This step-by-step account follows an antibody Fv, a paired heavy- and light-chain variable region, against a bacterial thioesterase domain-containing protein.

Target sequence: MNANEMGKGTLLEVLGIEITEIGHGRVVATMPVDHRTHQPFGLLHGGASVALAETVASLGAYALVDQDTESVAGLEINANHVRPVRSGTVTATGTVLHRGRTTMVWDIRIVDDQQRLVCVSRCTIAIIKKS

Starting binder, heavy and light chains: VH: QVQLQQSGPGLVKPSGTLSLTCAVSGASASVGGILSWVRQSPGRGLEWIGGIIIKLSTNYSPSLKSRVTMSVDQPKNQFSLHLTSVTAADTAVYYCARFTSSGEYWGQGTLVTVSS VL: DIQLTQSPSSLSVSVGDRVTITCRASQAIDNVLAWYQQKPGKAPKLLLYAASLLQSGVPSRFSGSGSGTDFTLTISSLQPEDFATYYCQHQYSTYFFGGGTKVEIK

Residues are numbered sequentially along each chain. All structures and outcomes here are computed, not measured, and the predicted effects on binding may be mistaken.

The site poses a mixed chemical problem. Target Ala3, Met6, Leu59, Tyr62, Ala63 and Leu64 offer a greasy helical surface. Beside it runs a polar loop with two acids, Asp66 and Asp68, around Gln67. Elsewhere lie the bases Arg26 and Arg99, the acids Glu21 and Glu70, and His24, whose backbone is open to hydrogen bonding. A binder must bury the greasy part while answering charges of both signs. The starting heavy chain covers the helices and acidic loop; the light chain covers the strands around Arg26 and Thr95 to His98, and both chains reach His24.

## Step 1: heavy-chain Arg98 to Asp

The interface with the target after heavy-chain Arg98 to Asp is plausibly less stable. In the starting design, Arg98 in CDR-H3 forms a salt bridge with target Asp66 and Asp68. The model finds no settled position for Asp98. The likely reason is charge: an acid now faces two acids. The starting design remains the working design.

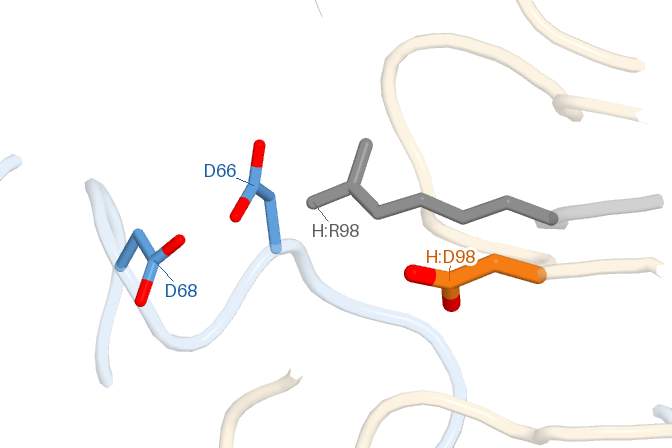
Heavy-chain Arg98 to Asp near target Asp66 and Asp68, with the old side chain gray, the new one orange and the target residues blue. Only one of the repeated predictions is pictured each time, with dashes for its possible hydrogen bonds; a bond that most other predictions lack is treated as absent in the text.

## Step 2: heavy-chain Ala29 to Gly

Heavy-chain Ala29 to Gly, applied to this binder, is predicted to yield a tighter binder of the target. Position 29, in CDR-H1, has no steady target contact before or after. Elsewhere, heavy-chain Leu56 gains a backbone hydrogen bond with target Asn2, while light-chain Tyr49 stops packing on target Leu64. These shifts do not clearly explain the gain. Gly29 joins the working design.

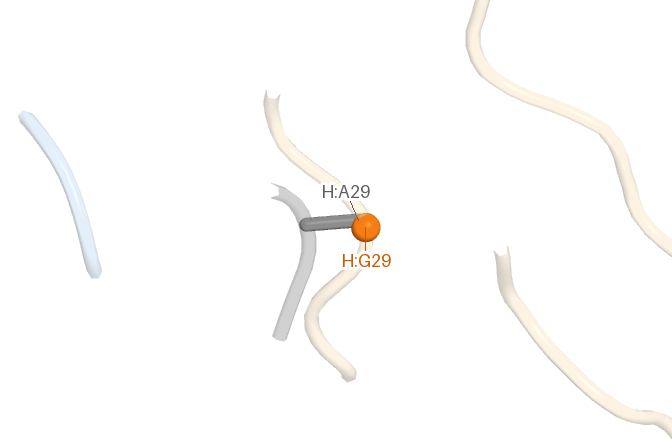
Heavy-chain Ala29 to Gly, with no target residue close enough to be drawn.

## Step 3: heavy-chain Leu56 to Ile, light-chain Tyr92 to Asp

What this pair of changes produces, where the target is concerned, is predicted to be unaltered binding. In CDR-H2, Leu56 packs on target Ala3, Met6, Ile22, Tyr62 and Ala63; Ile56 keeps the backbone hydrogen bonds to Asn2 and Ala3 but packs on only Ile22, Leu59 and Tyr62. In CDR-L3, Tyr92 packs on target Arg26, and its backbone hydrogen-bonds there. Asp92 forms a salt bridge with Arg26 but sits near the like-charged Glu21, so its charge may both help and hurt. The separate effects are unknown, and neither change is kept.

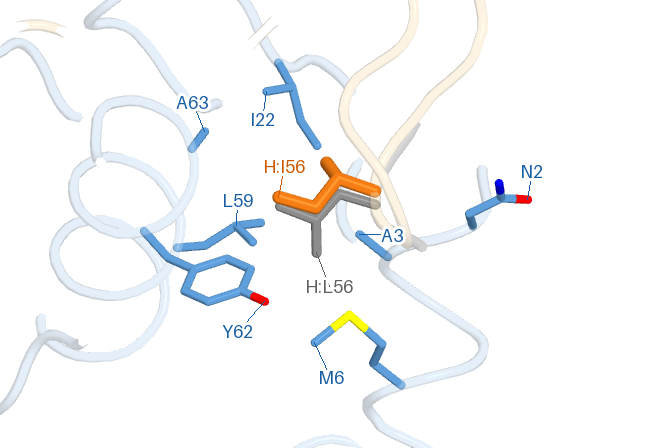
Heavy-chain Leu56 to Ile among target Asn2, Ala3, Met6, Ile22, Leu59, Tyr62 and Ala63.

## Step 4: light-chain Val32 to Thr

Should the binder carry light-chain Val32 to Thr, its affinity for the target is expected to rise. Both side chains, in CDR-L1, pack on target Arg26. With Thr32, light-chain Gln91 and Tyr95 gain hydrogen bonds to target His24, and heavy-chain Ser101 packs on target Arg99. A plausible reason is polarity, since Thr suits a charged neighbor better than Val does. Thr32 joins the working design.

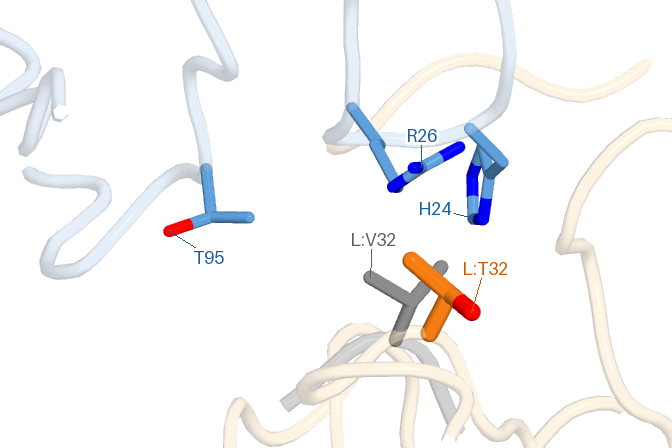
Light-chain Val32 to Thr near target His24, Arg26 and Thr95.

## Step 5: light-chain Tyr92 to Met

The interface with the target after light-chain Tyr92 to Met is plausibly less stable. Tyr92 packs on target Arg26 and hydrogen-bonds to it; Met92 keeps only the packing. Heavy-chain Leu56 gains packing on target Leu59, which evidently does not compensate. The missing hydrogen bond is an obvious suspect, but this change alone cannot establish it. Tyr92 stays in the working design.

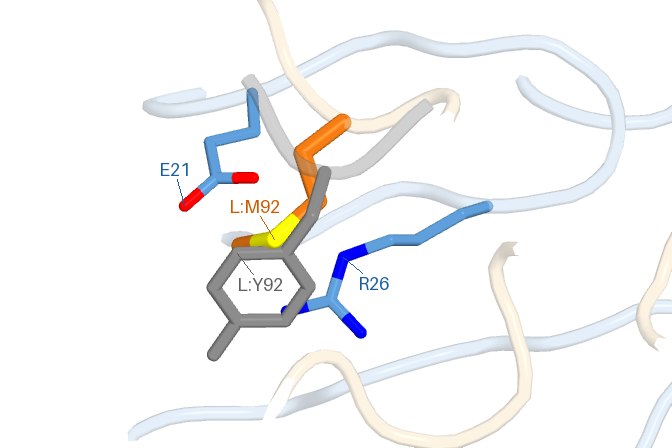
Light-chain Tyr92 to Met near target Glu21 and Arg26.

## Step 6: light-chain Gln91 to Ile

Light-chain Gln91 to Ile, applied to this binder, is predicted to yield a looser binder of the target. Gln91, in CDR-L3, packs on target His24 and hydrogen-bonds to it. Ile91 still packs there but cannot make a side-chain hydrogen bond, and neighboring light-chain Tyr95 loses its own bond to the His24 backbone. Lost polarity is the probable cause. Gln91 is retained.

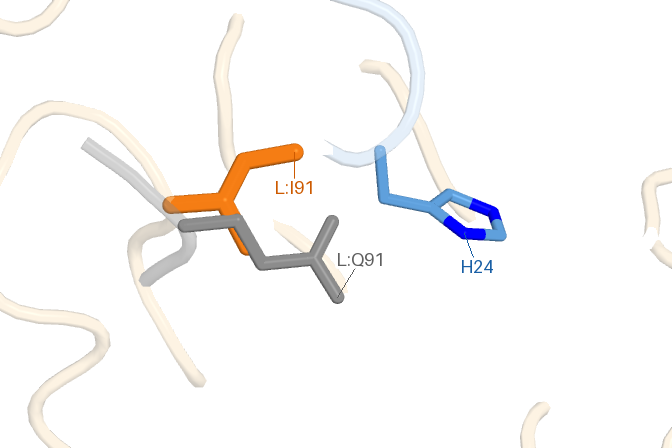
Light-chain Gln91 to Ile beside target His24.

## Step 7: light-chain Tyr92 to Gly

What light-chain Tyr92 to Gly produces, where the target is concerned, is predicted to be tighter binding. Tyr92's packing and hydrogen bond on target Arg26 disappear, leaving Gly92 with only slight contacts from Glu21 to Arg26. Meanwhile light-chain Gln91 forms backbone hydrogen bonds with target His24, and heavy-chain Ser101 bonds to target Glu70. Removing bulk may let the neighboring loop settle closer. The result also suggests that the Arg26 hydrogen bond lost in step 5 is not essential. Gly92 enters the working design.

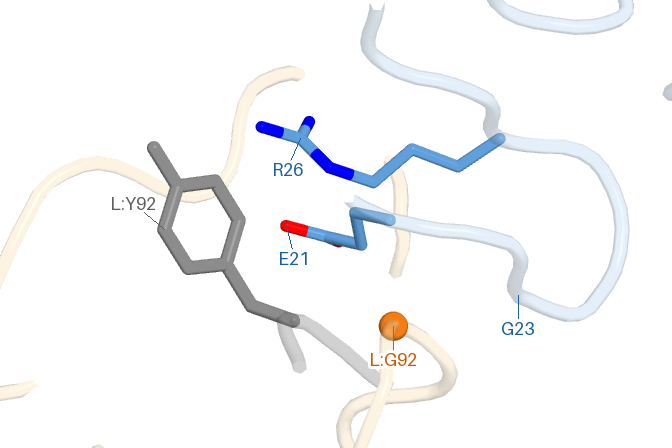
Light-chain Tyr92 to Gly near target Glu21, Gly23 and Arg26.

## Step 8: light-chain Ser93 to Lys

Should the binder carry light-chain Ser93 to Lys, its affinity for the target is expected to fall. Ser93, in CDR-L3, packs on target Glu21. Lys93 does too, and adds a hydrogen bond through its backbone, but no salt bridge appears despite the opposite charges. On the heavy chain, Gly32 loses its backbone bond to target Asp68 and Leu56 loses its bond to Asn2. Why a change here should disturb them is not clear from the contacts. Ser93 stays.

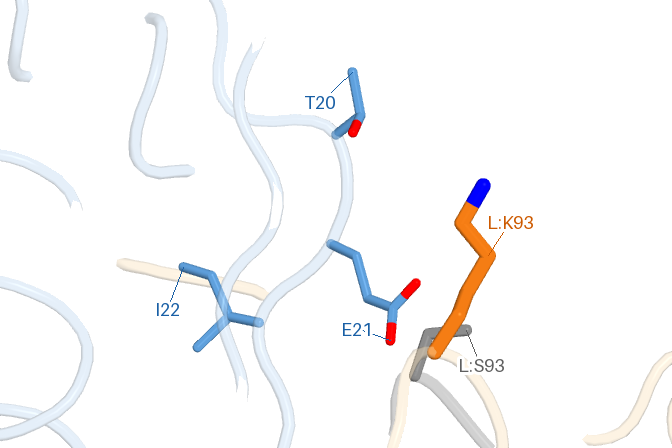
Light-chain Ser93 to Lys near target Thr20, Glu21 and Ile22.

## Step 9: heavy-chain Lys55 to Val, light-chain Gln91 to Tyr

The interface with the target after this pair of changes is plausibly less stable. Lys55, in CDR-H2, only grazes the target's first helix, whereas Val55 packs on Met6. Tyr91 packs on target His24 and Gly25 but gives up Gln91's backbone hydrogen bonds with His24. Heavy-chain Ser101 also loses its bond to Glu70. The bulk of Tyr91 may be what displaces the loop, though the two changes are not separated. Both are dropped.

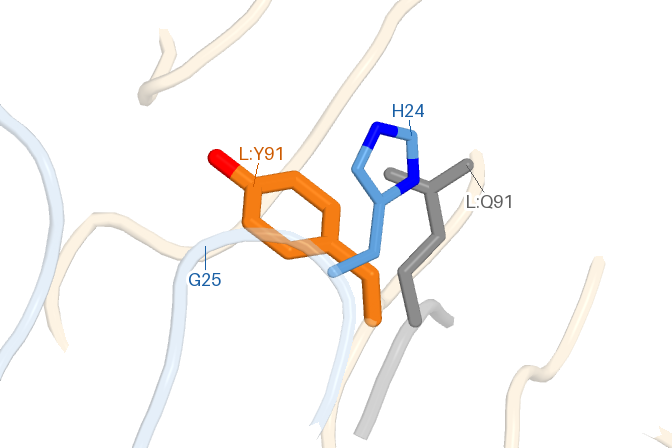
Light-chain Gln91 to Tyr near target His24 and Gly25.

## Step 10: heavy-chain Arg98 to Leu

Heavy-chain Arg98 to Leu, applied to this binder, is predicted to yield a much looser binder of the target. Arg98 holds a salt bridge with target Asp66; Leu98, like Asp98 in step 1, has no settled position in the model. Leu carries no charge to answer the acid, which probably accounts for the loss. Arg98 remains.

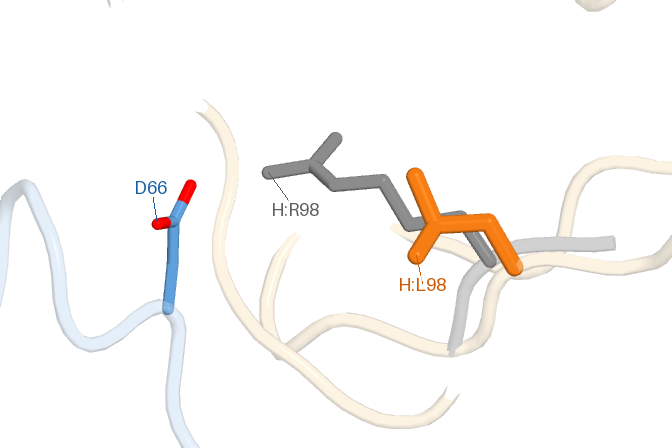
Heavy-chain Arg98 to Leu near target Asp66.

## Step 11: heavy-chain Gly32 to Ser, light-chain Gly92 to Tyr

What this pair of changes produces, where the target is concerned, is predicted to be weaker binding. In CDR-H1, Gly32 offers target Asp68 a backbone hydrogen bond; Ser32 hydrogen-bonds to both Asp66 and Asp68. Tyr92 regains its packing and hydrogen bond on Arg26, but light-chain Gln91 loses its backbone bonds with His24. Restored bulk at position 92 is a reasonable suspect, given step 7, yet the pair leaves Ser32's own effect unknown. The working design is unchanged.

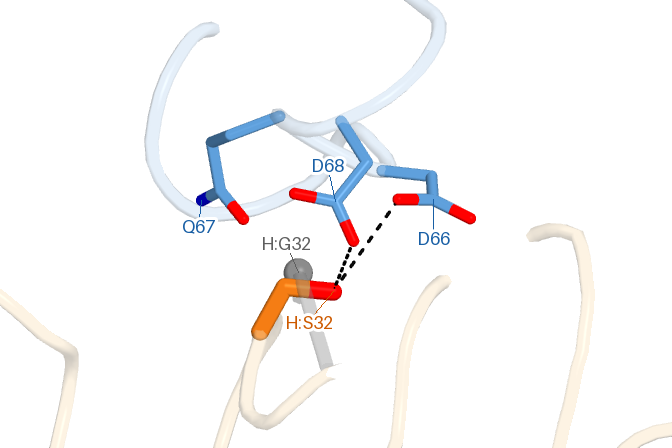
Heavy-chain Gly32 to Ser near target Asp66, Gln67 and Asp68.

## Step 12: heavy-chain Gly32 to Phe, light-chain Gln91 to Leu

Should the binder carry this pair of changes, its affinity for the target is expected to fall sharply. Phe32 packs on target Gln67 and Asp68, replacing Gly32's backbone hydrogen bond, and heavy-chain Ser30 loses its bond to Asp68. Leu91 packs on His24 without Gln91's backbone bonds. Both changes put greasy side chains where polar contacts had been, a likely shared fault. Neither is kept.

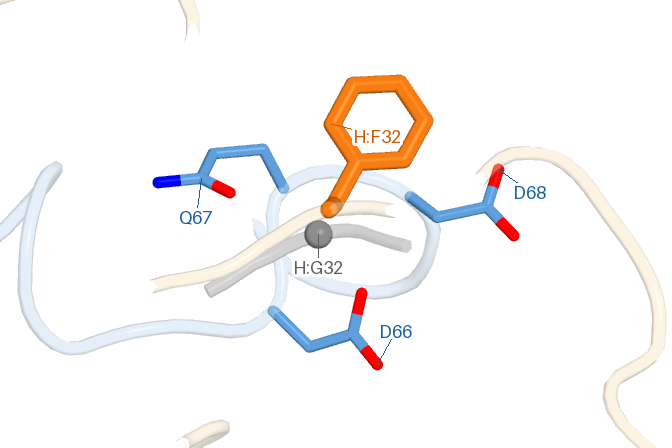
Heavy-chain Gly32 to Phe near target Asp66, Gln67 and Asp68.

## Step 13: heavy-chain Gly32 to Ser, heavy-chain Thr100 to Ser

The interface with the target after this pair of changes is plausibly more stable. Ser32 hydrogen-bonds to target Asp66 in place of Gly32's backbone bond to Asp68. In CDR-H3, Thr100 packs on Asp66 and its backbone bonds to Arg99; Ser100 makes only slight contacts. The small, polar Ser32 plausibly suits the acidic loop, but the gain belongs to the pair. Both changes join the working design.

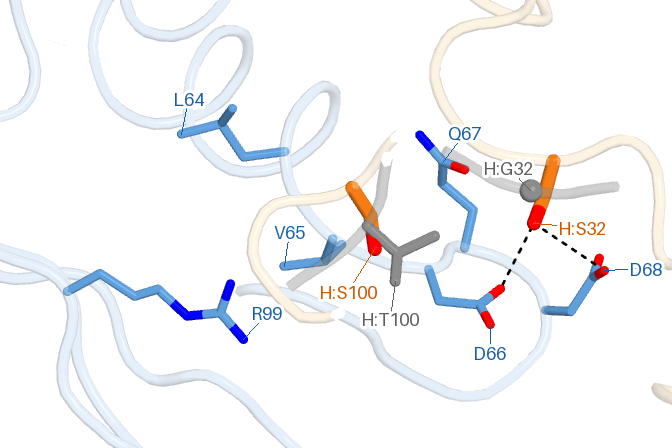
Heavy-chain Gly32 to Ser and Thr100 to Ser near target Leu64, Val65, Asp66, Gln67, Asp68 and Arg99.

## Step 14: heavy-chain Ser57 to Gly, heavy-chain Phe99 to Tyr

This pair of changes, applied to this binder, is predicted to yield a tighter binder of the target. Position 57, in CDR-H2, only grazes the target either way. In CDR-H3, Phe99 barely meets His24, while Tyr99 packs on His24 and Leu64 and hydrogen-bonds to Arg99. Tyr's combination of aromatic ring and polar group may explain the improvement, although Gly57's share is untested. Both changes are carried forward.

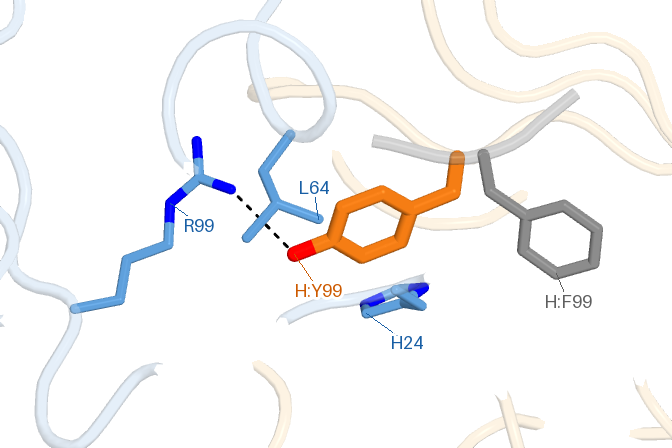
Heavy-chain Phe99 to Tyr near target His24, Leu64 and Arg99.

## Step 15: heavy-chain Gly33 to Glu

What heavy-chain Gly33 to Glu produces, where the target is concerned, is predicted to be much weaker binding. Gly33, in CDR-H1, makes a backbone hydrogen bond to target Gln67; Glu33 has no steady contact. Packing by heavy-chain Ile34 on His24 and Ile53 on Ala63 also goes. A bulky acid beside the target's acidic loop is probably unwelcome. Gly33 stays.

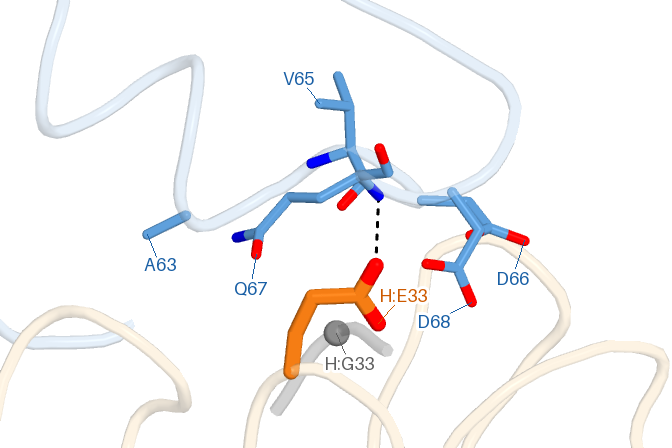
Heavy-chain Gly33 to Glu near target Ala63, Val65, Asp66, Gln67 and Asp68.

## Step 16: light-chain Gly92 to Glu

Should the binder carry light-chain Gly92 to Glu, its affinity for the target is expected to fall sharply. Glu92 packs on target Arg26 and forms a salt bridge with it, where Gly92 makes only slight contacts. Yet heavy-chain Tyr99 loses its packing on Leu64 and its bond to Arg99. Repulsion from nearby Glu21 may contribute, but the contacts do not account for so large a loss. Gly92 is retained.

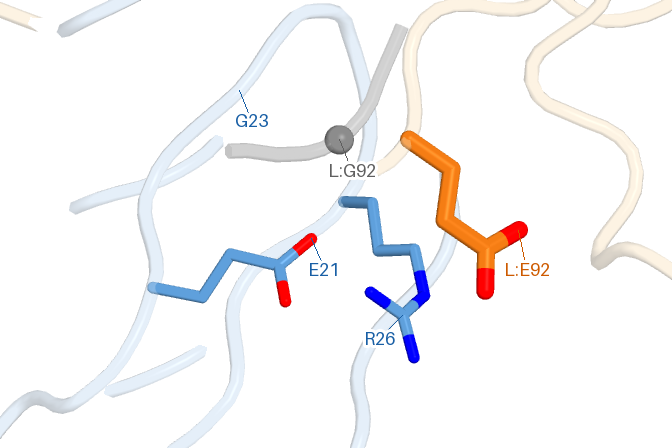
Light-chain Gly92 to Glu near target Glu21, Gly23 and Arg26.

## Step 17: heavy-chain Ser100 to Pro, light-chain Ala50 to Pro

The interface with the target after this pair of changes is plausibly far less stable. Pro100 gains a backbone hydrogen bond to target Arg99, but adjacent heavy-chain Tyr99 loses its packing on Leu64 and its bond to Arg99. In CDR-L2, position 50 only grazes Val96 before and after. The lost Tyr99 contacts are a plausible cause, though the changes are not separated. Neither is kept.

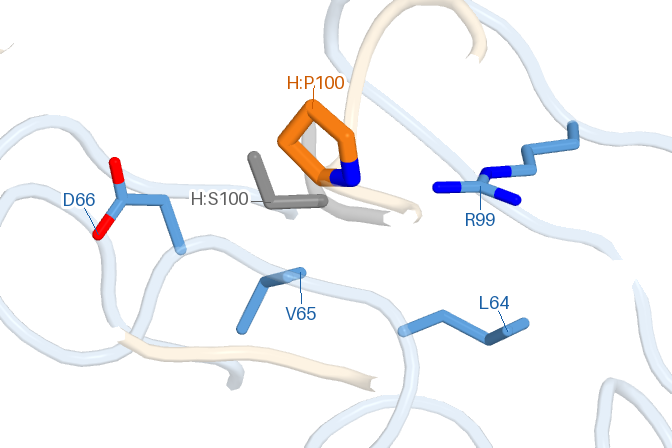
Heavy-chain Ser100 to Pro near target Leu64, Val65, Asp66 and Arg99.

## The final design

The best design overall is the one reached at step 14, predicted to bind far more tightly than the start. It carries heavy-chain Gly29, Ser32, Gly57, Tyr99 and Ser100, and light-chain Thr32 and Gly92.

Final binder, heavy and light chains: VH: QVQLQQSGPGLVKPSGTLSLTCAVSGASGSVSGILSWVRQSPGRGLEWIGGIIIKLGTNYSPSLKSRVTMSVDQPKNQFSLHLTSVTAADTAVYYCARYSSSGEYWGQGTLVTVSS VL: DIQLTQSPSSLSVSVGDRVTITCRASQAIDNTLAWYQQKPGKAPKLLLYAASLLQSGVPSRFSGSGSGTDFTLTISSLQPEDFATYYCQHQGSTYFFGGGTKVEIK

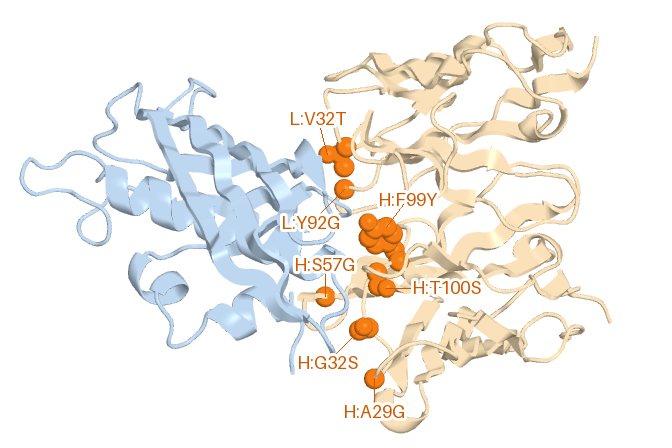
The whole final complex, with the target pale blue, the binder pale orange and the side chains that differ from the start shown as orange spheres.

## What this target wants from a binder

The predictions favor a positive charge at heavy-chain position 98, facing target Asp66; neither an acid nor a greasy residue replaces Arg there. Next to it, they favor Gly at position 33 and disfavor Glu. Small, polar Ser at position 32 appears compatible with the acidic loop, though its benefit was seen only alongside Ser100. Tyr99, which joins aromatic packing to a hydrogen bond with Arg99, looks useful, with the doubt that it arrived with Gly57.

Heavy-chain Leu56 and Ile53 cover the greasy helical surface. Ile at position 56 seems tolerable, but was tested only with a second change.

On the light chain, the predictions favor Gln91 against His24: Ile alone is worse, and Tyr and Leu each fail in company with another change. At position 92 they favor Gly over Tyr, Met or Glu, even though larger residues can reach Arg26. Thr32 suits the Arg26 region better than Val, and Ser93 does better than Lys beside Glu21.

The broad lesson is that an added contact, even a salt bridge, is not automatically a gain. The predictions favor matching charge at the acidic loop, keeping polar groups where His24 offers hydrogen bonds, and avoiding bulk that costs neighboring residues their contacts.